Side-chain swaps in a minibinder against an Alistipes ATP-dependent helicase

This site on an ATP-dependent helicase from uncultured Alistipes sp. posed a mixed chemical problem: a binder had to cover nonpolar side chains on a helix and neighbouring strands while accommodating the charged and polar groups around them. All structures and outcomes were computed, with each verdict resting on the score of a predicted interface and none on an experiment.

Target sequence: MRLPTERYYEEEGRAELTPRDFGILMHRVFENAATTDEIYMAIEAMTQDGVLDEKEAPRLRELVEKALADPVTAEWFGGRWQVVRNENEIILPGSGTTRRPDRVMTDGERAVVVDYKFGDRETARHRKQIREYLRLLRQMGYTRTEGYLWYVRLGRTERVEEKED

Starting binder, 68 residues: QKVAFNKENFRELIFFFEDRYGVGFDEEEFEELFKNFDDFSEEEKEALREFLLELFLEYMKKQSEEFQ

Folding the sequences together gives this model.
């Protein structure tokens, strides 16, 4: 029986020597994971399914570890939230369409929304969008709201304040 | 103030999501929820808030798609 990783590697090895879109891979590991343990289980599953080969798995794991070294992001995946909602849509290879995962977490009166950014460009439009999300969450009765732009590949978080005129 | 998920906020949020996302409560179902809102237990109000969170997530998804 051929291992999924070996088969995948043999069929696409040359194409995989260029910079792989690890932004897509990072999206895959975060999109369904509520906790840090679930993130690492997702990386293992991708390796077993042949989506990720032996050389790519350590690289992806390193990027994830770096992203979660920040206490802010570590808290999001720390497993203490009453509710975690992730966007589950899958980015379709070859379609040219990339969807950023969005995450909302609540615990009592606290709500945190995170918009994942896999590039390094900030825009006022993204911050305005987060501020609208915070207003809606407060209208739902959450009195402690936090909004973030998370530059996942860079390991950087930017907190968005609820009111910026 | 307690995080009061009150009747007026419920109405405003449902209207907002229906206008922006086209969420389909039929008119009879909505009126029954609104009529009985004050009789809901805290557990039932939390369930309704979780439903609104799902609508909010769909709203965020639509905003991301339109943003491109």
């Amino acid at each position: 029986m051929r291992l999924p990783t070996e088969r995948y590697y043999e069929e696409e090895g040359r194409a995989e020597l260029t910079p792989r879109d690890f932004g897509i891979l990072m999206h895959r590991v975060f999109e369904n994971a509520a906790t840090t343990d679930e993130i690492y289980m997702a990386i293992e599953a991708m390796t077993q399914d042949g989506v990720l080969d032996e050389k790519e798995a350590p690289r992806l794991r390193e990027l994830v570890e770096k992203a979660l070294a920040d206490p802010v992001t570590a808290e999001w995946f720390g497993g203490r939230w009453q509710v975690v909602r992730n966007e589950n849509e899958i980015i379709l290879p070859g379609s040219g369409t990339t969807r950023r995962p969005d995450r909302v977490m609540t615990d009592g009166e606290r709500a945190v929304v995170v918009d994942y950014k896999f590039g390094d460009r900030e825009t006022a439009r993204h911050r305005k969008q987060i501020r609208e999300y915070l207003r809606l969450l407060r209208q739902m009765g959450y009195t402690r709201t936090e909004g973030y732009l998370w530059y996942v590949r860079l390991g950087r978080t930017e907190r968005v304040e609820e009111k910026e005129d | 103030q307690k995080v009061a998920f009150n009747k007026e906020n419920f109405r405003e949020l449902i209207f907002f999501f229906e206008d922006r996302y086209g969420v389909g409560f039929d008119e009879e179902e909505f009126e029954e929820l609104f009529k009985n809102f004050d009789d809901f237990s805290e557990e039932e109000k939390e369930a309704l808030r979780e439903f609104l969170l799902e609508l909010f997530l769909e709203y965020m998804k639509k905003q991301s798609e339109e943003f491109q």

In the starting model, binder helix 1 lay against target Leu136, Gln139 and Met140, while helix 3 ran from Met140 past Tyr133 toward Arg99. Below, residues numbered up to 68 belong to the binder and all higher numbers to the target. Each variant was compared with the parent sequence, meaning the best design at that point.

Variant 1. K61D reversed the charge of a helix 3 lysine that formed a salt bridge with target Glu89 and lay against Glu87 and the like-charged Arg99. Predicted binding was reduced. The binder could not be placed reliably, so any explanation was tentative, but losing the bridge and bringing a carboxylate near two glutamates may have outweighed any attraction to Arg99.

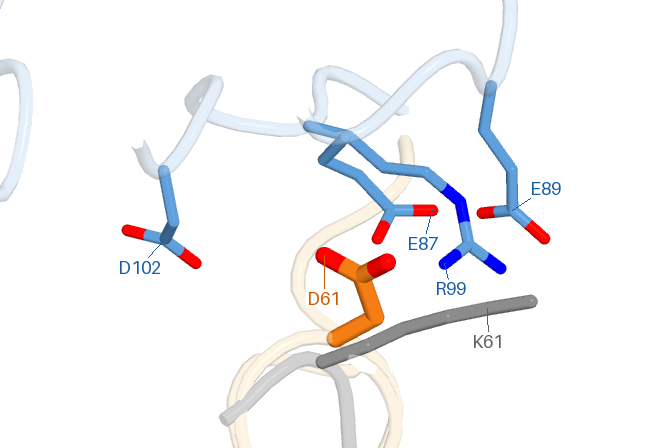
K61D overlaid on the parent pose near target Glu87, Glu89, Arg99 and Asp102, with the old side chain gray, the new one orange and target residues blue. Throughout, dashed lines are the polar contacts of just the one model drawn; the text follows the consensus of the predictions, so the two can differ.

Variant 2. E65Q neutralised the helix 3 glutamate paired with target Arg99. Predicted binding was essentially unchanged. Gln65 only grazed Arg99, while binder Arg49 gained a hydrogen bond to the Gly141 backbone. The salt bridge may have been worth little, as is common for ion pairs exposed to water.

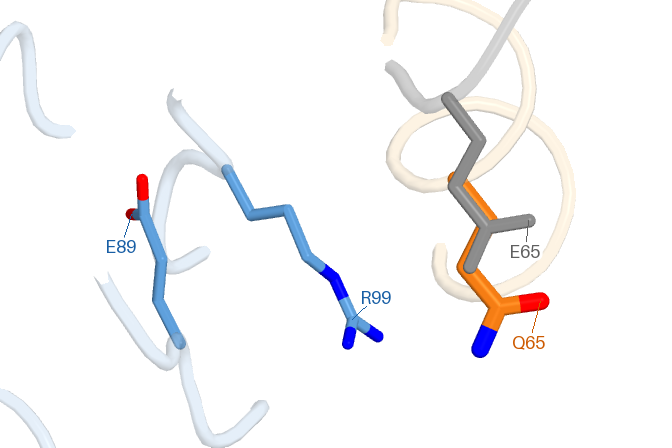
E65Q beside target Glu89 and Arg99.

Variant 3. F5L shrank a loop residue resting on target Met140, and S64A removed a helix 3 hydroxyl hydrogen-bonded to Asp102. The variant was superior by the score, and both swaps were carried forward. Leu5 still met Met140, whereas Ala64 only brushed Arg99, Arg100 and Asp102. Elsewhere, binder Ala4 settled against Gly141, and hydrogen bonds formed from Asn9 to Gln139 and from Arg49 to the Gly108 backbone. The binder perhaps seated more snugly, though neither swap could be credited alone.

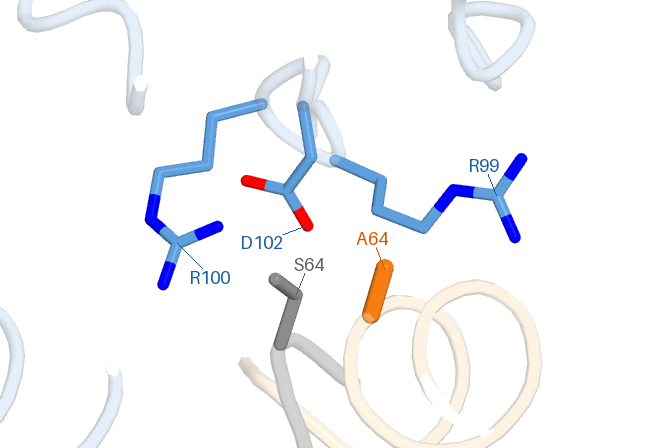
S64A with target Arg99, Arg100 and Asp102.

Variant 4. A4S altered the loop alanine against target Gly141, and L13H replaced a helix 1 leucine contacting Gln139 and Met140. Predicted affinity was much lower, and no dependable pose emerged. A polar imidazole plausibly suited the methionine surface poorly, but the serine could also have contributed.

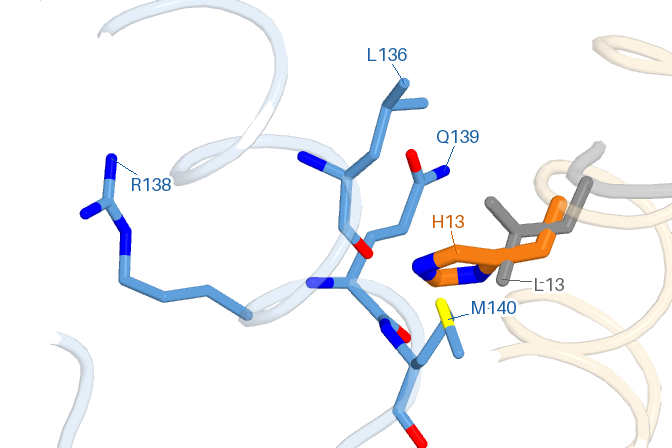
L13H superimposed on the parent pose, with target Leu136, Arg138, Gln139 and Met140.

Variant 5. N9Q lengthened the helix 1 amide hydrogen-bonded to target Gln139, while E65W replaced the salt-bridge partner of Arg99. By the score, this pair was inferior. Gln9 scarcely reached Gln139, and Trp65 found no lasting contact. Because removing the charge at position 65 had been tolerated earlier, the lost hydrogen bond seemed the likelier cause.

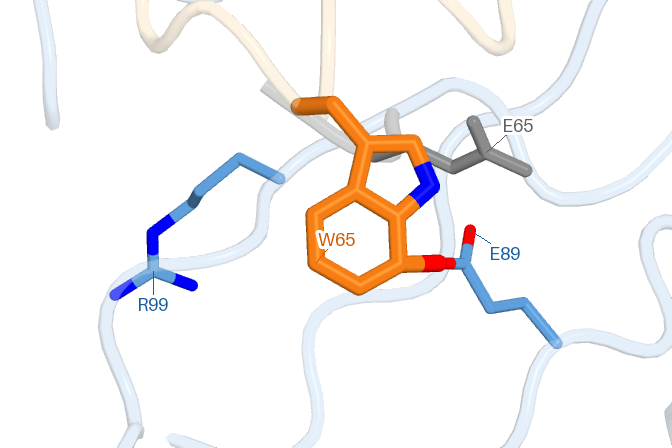
E65W near target Glu89 and Arg99.

Variant 6. L57F put an aromatic ring in place of a helix 3 leucine that touched target Arg85 and Val104. Predicted binding improved, and the swap joined the parent sequence. Phe57 kept both contacts and also reached Val83, suggesting that the larger, flatter side chain covered more nonpolar surface on the strands.

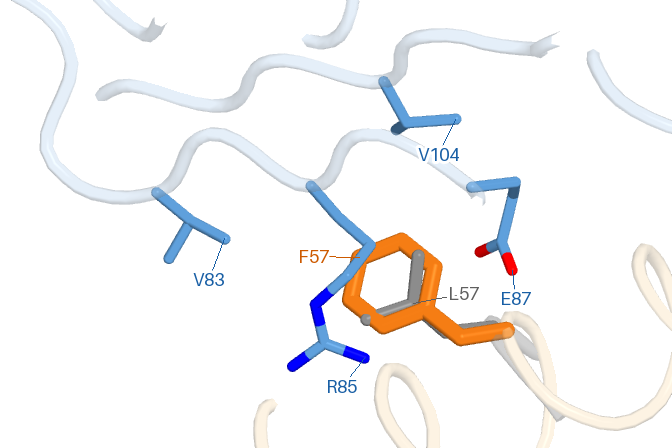
L57F among target Val83, Arg85, Glu87 and Val104.

Variant 7. F67Q exchanged a phenylalanine near the binder's C terminus, by then only skimming target Gln129, for an amide. Predicted affinity stayed about level, and Phe67 was retained. Gln67 made glancing contacts with Arg100, Arg125 and Gln129, consistent with a peripheral position where neither side chain contributed much.

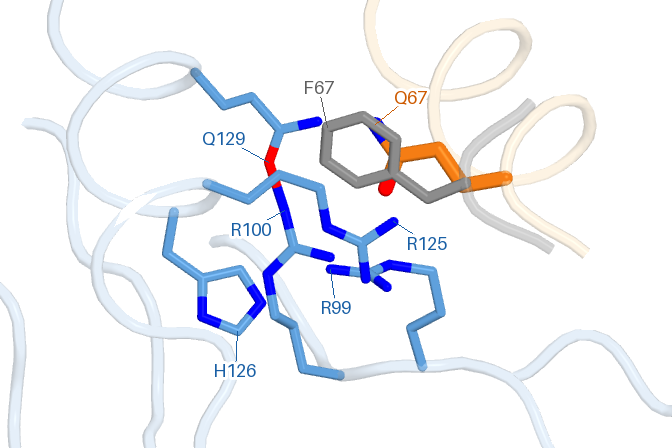
F67Q with target Arg99, Arg100, Arg125, His126 and Gln129.

Variant 8. L52A trimmed a helix 3 leucine that leaned on target Met140. The result was lower predicted affinity. Ala52 hardly touched the methionine, so the shorter side chain probably left a gap in the nonpolar packing around it.

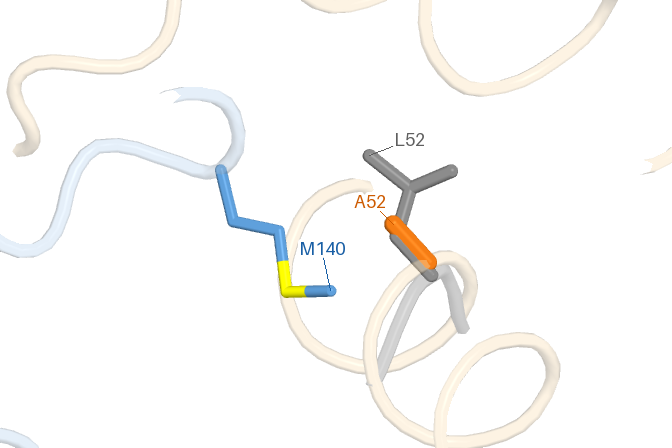
L52A next to target Met140.

Variant 9. L53F enlarged a leucine contacting target Val83, Thr106 and Tyr142, and F57N replaced the ring lying over Val83, Arg85 and Val104. Predicted binding was sharply reduced, with no trustworthy placement of the binder. Crowding at position 53, loss of nonpolar cover at position 57, or both could have been responsible.

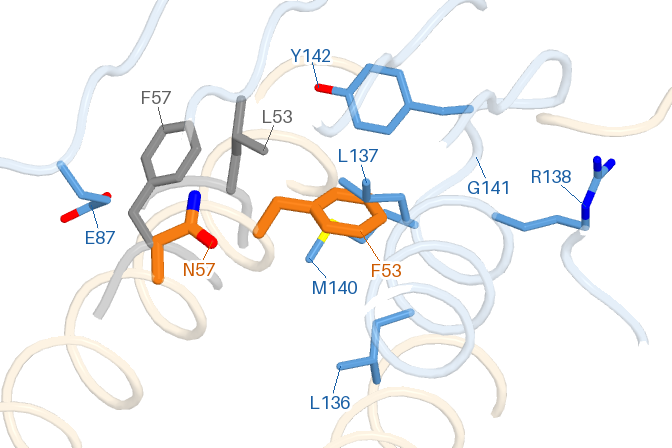
L53F and F57N laid onto the parent pose, with target residues including Glu87, Leu137, Met140 and Tyr142.

Variant 10. F56T substituted threonine for the helix 3 phenylalanine nestled among target Tyr133, Leu136, Leu137 and Met140. This variant was far inferior by the score. Its pose was uncertain, but a small, partly polar residue presumably could not fill the space left by the ring. Threonine's branching also tends to disfavour helices.

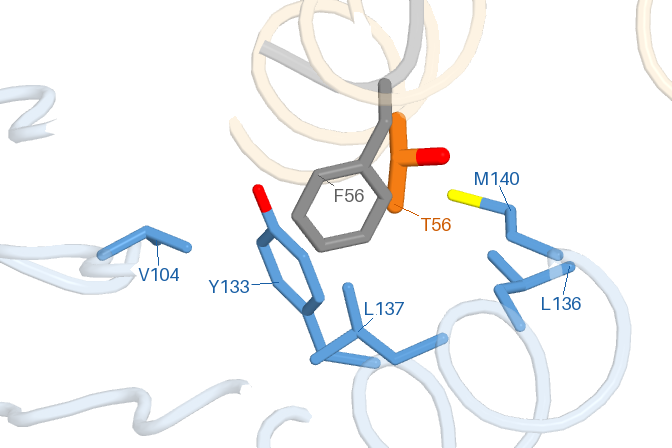
F56T with target Val104, Tyr133, Leu136, Leu137 and Met140.

Variant 11. R49W replaced an arginine that hydrogen-bonded to the backbone of target Gly108 and Gly141 and lay along Met140 and Tyr142. E65Y changed a residue by then lacking a stable target contact. Predicted affinity fell steeply, and the complex could not be modelled with confidence. Suspicion fell mainly on position 49, since a rigid indole cannot reproduce arginine's reach and multiple hydrogen-bond donors, although the swaps were not separated.

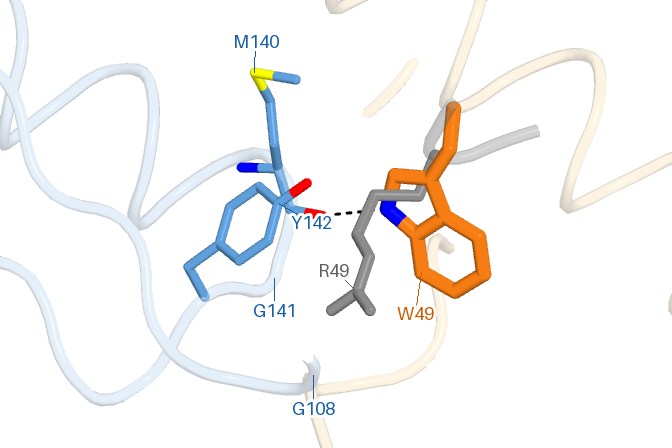
R49W near target Gly108, Met140, Gly141 and Tyr142.

Variant 12. M60F introduced a ring where a flexible helix 3 methionine touched target Asp102, Val104 and Tyr133. Predicted binding was reduced. Phe60 contacted Arg100, Pro101, Glu132, Tyr133 and Leu136, binder Phe56 gained Pro101, and Lys61 paired with Glu89. However, Phe56 lost Leu137, Phe57 lost Val83, and Tyr59 lost its hydrogen bond to Glu132. The ring apparently made room for itself by shifting its neighbours off more useful contacts.

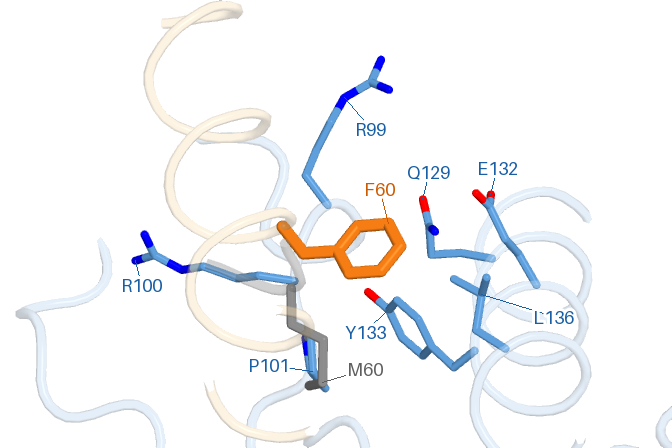
M60F among target residues including Arg100, Pro101, Glu132, Tyr133 and Leu136.

Variant 13. K61D was tried again, this time in a parent sequence whose Lys61 merely grazed target Glu87. Predicted affinity was higher, and the swap was kept. Asp61 formed salt bridges with Arg85 and Arg100, although binder Glu54 lost its bridge to Arg85 and Ala4 eased away from Gly141. Unlike in variant 1, the lysine had no Glu89 bridge to give up, and the intervening swaps may have positioned the helix so that aspartate could reach the arginines.

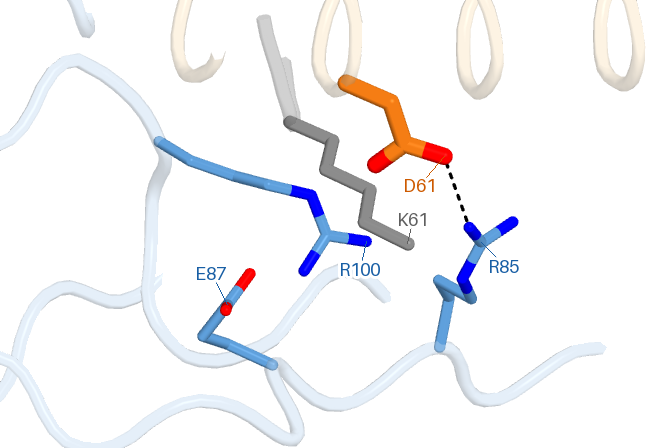
K61D with target Arg85, Glu87 and Arg100.

Variant 14. A4H enlarged an alanine in faint contact with target Met140, Gly141 and Thr143, and R49Q shortened the arginine bonded to the Gly108 and Gly141 backbones. The combination proved inferior by the score. His4 rested on Gly141 and Thr143, while Gln49 touched Tyr142 and bonded to the Met140 backbone instead. These contacts seemingly did not make up for the arginine's link between two target loops.

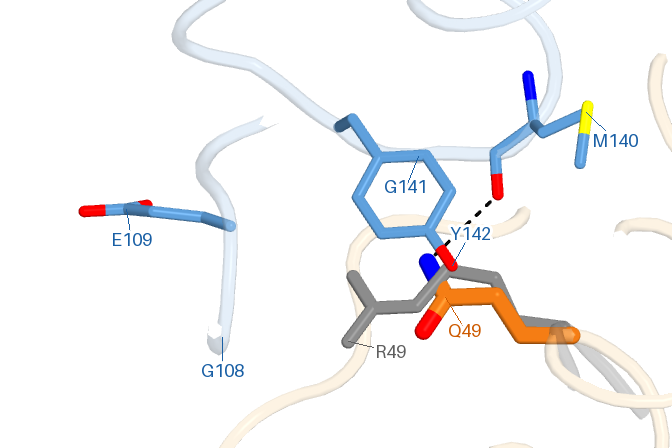
R49Q beside target Gly108, Glu109, Met140, Gly141 and Tyr142.

Variant 15. N9Q extended the asparagine lying against target Gln139, and E46K reversed a helix 3 charge that had no consistent target partner. Predicted binding was greatly reduced. Gln9 retained only a slight touch on Gln139, and Lys46 remained unengaged. Such small contact changes did not explain the size of the drop.

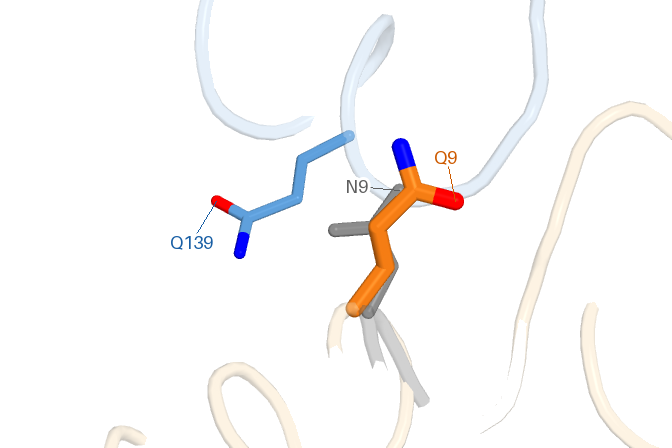
N9Q with target Gln139.

Variant 16. N9Q, at the same Gln139 contact, was combined with E58M, at a helix 3 position making no regular contact with the target. This design was markedly inferior by the score. Gln9 barely met Gln139 and Met58 found no partner, while binder Glu12 lost its hydrogen bond to Gln139 and Leu53 parted from Tyr142. The swap shared with variant 15 pointed to position 9 as a possible cause.

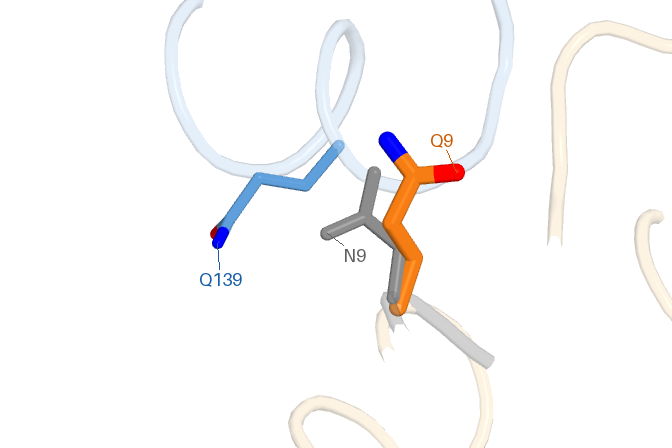
N9Q and the neighbouring target Gln139.

Variant 17. L13S placed a small hydroxyl side chain where leucine had covered target Gln139 and Met140, and E46K again changed the unengaged glutamate. Predicted affinity was lower. Ser13 hydrogen-bonded to Gln139 while binder Glu12 ceased to, and Lys46 made no steady contact. Binder Ala4 and Phe17 gained contacts with Gly141 and Met140, respectively. Trading one hydrogen bond for another probably left the loss of leucine packing uncompensated, though E46K may have shared the cost.

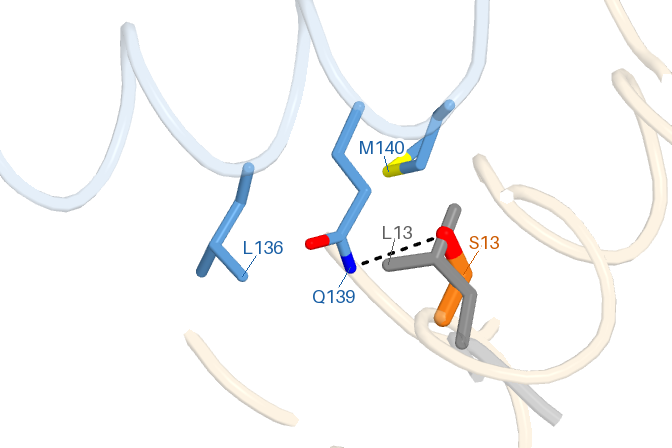
L13S near target Leu136, Gln139 and Met140.

Variant 18. N9Q alone added a methylene to the asparagine resting on target Gln139. Predicted binding was strongly reduced. Gln9 only skirted Gln139, binder Leu53 lost Tyr142, and Phe67 picked up Thr98. This swap was thus sufficient for a loss like those in variants 15 and 16. The longer amide may have disturbed the binder's seating, although the contacts accounted only partly for so large an effect.

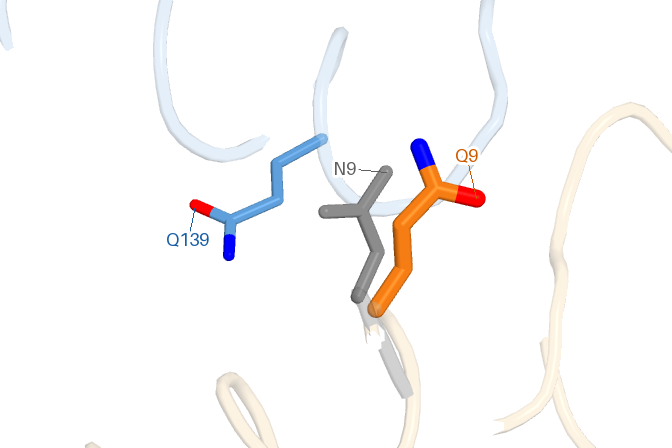
Close-up of N9Q and target Gln139.

Variant 19. R49Q alone replaced the arginine that linked the target Gly108 and Gly141 backbones and lay against Met140 and Tyr142. Far lower predicted affinity followed. Gln49 again bonded to the Met140 backbone and touched Tyr142, and binder Ala4 regained Gly141. Glutamine was probably too short to span both loops. The milder loss in variant 14 suggested that His4 had partly compensated there.

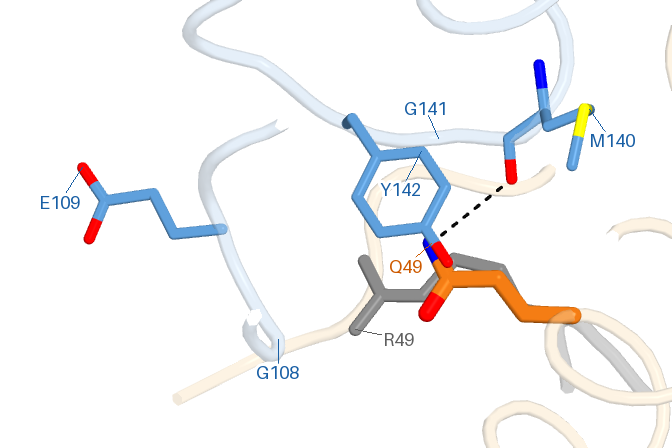
R49Q with target Gly108, Glu109, Met140, Gly141 and Tyr142.

The best design overall was variant 13, carrying F5L, L57F, K61D and S64A. It was far superior to the starting binder by the score, and its interface was predicted with confidence.

Final sequence: QKVALNKENFRELIFFFEDRYGVGFDEEEFEELFKNFDDFSEEEKEALREFLLELFFEYMDKQAEEFQ

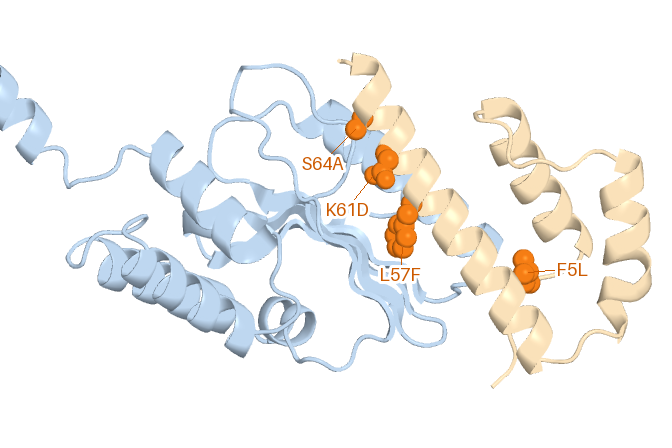
The final complex, with the target pale blue, the binder pale orange and side chains that differ from the start shown as orange spheres.

Taken together, the predictions favoured a nonpolar binder face fitted closely to the target helix and strands. It had aromatic rings at position 56, against target Tyr133, Leu136, Leu137 and Met140, and at position 57, over Val83, Arg85 and Val104. Leucines at 5, 13, 52 and 53 surrounded Met140, although only Leu52 was tested singly, and flexible methionine was preferred to phenylalanine at 60. Leu5 and Ala64 were favoured as a pair.

Around this core, the predictions favoured arginine at 49 to reach the backbone of two target loops, and the short asparagine at 9 beside Gln139. Aspartate at 61 helped in the later background, where it paired with Arg85 and Arg100. Binder Glu12 and Tyr59 supplied hydrogen bonds but were never varied, while positions 65 and 67 each tolerated glutamine. The changes to avoid, by the score, were making the core residues small or polar, placing a ring at 60, replacing Arg49, and lengthening Asn9 by even one carbon.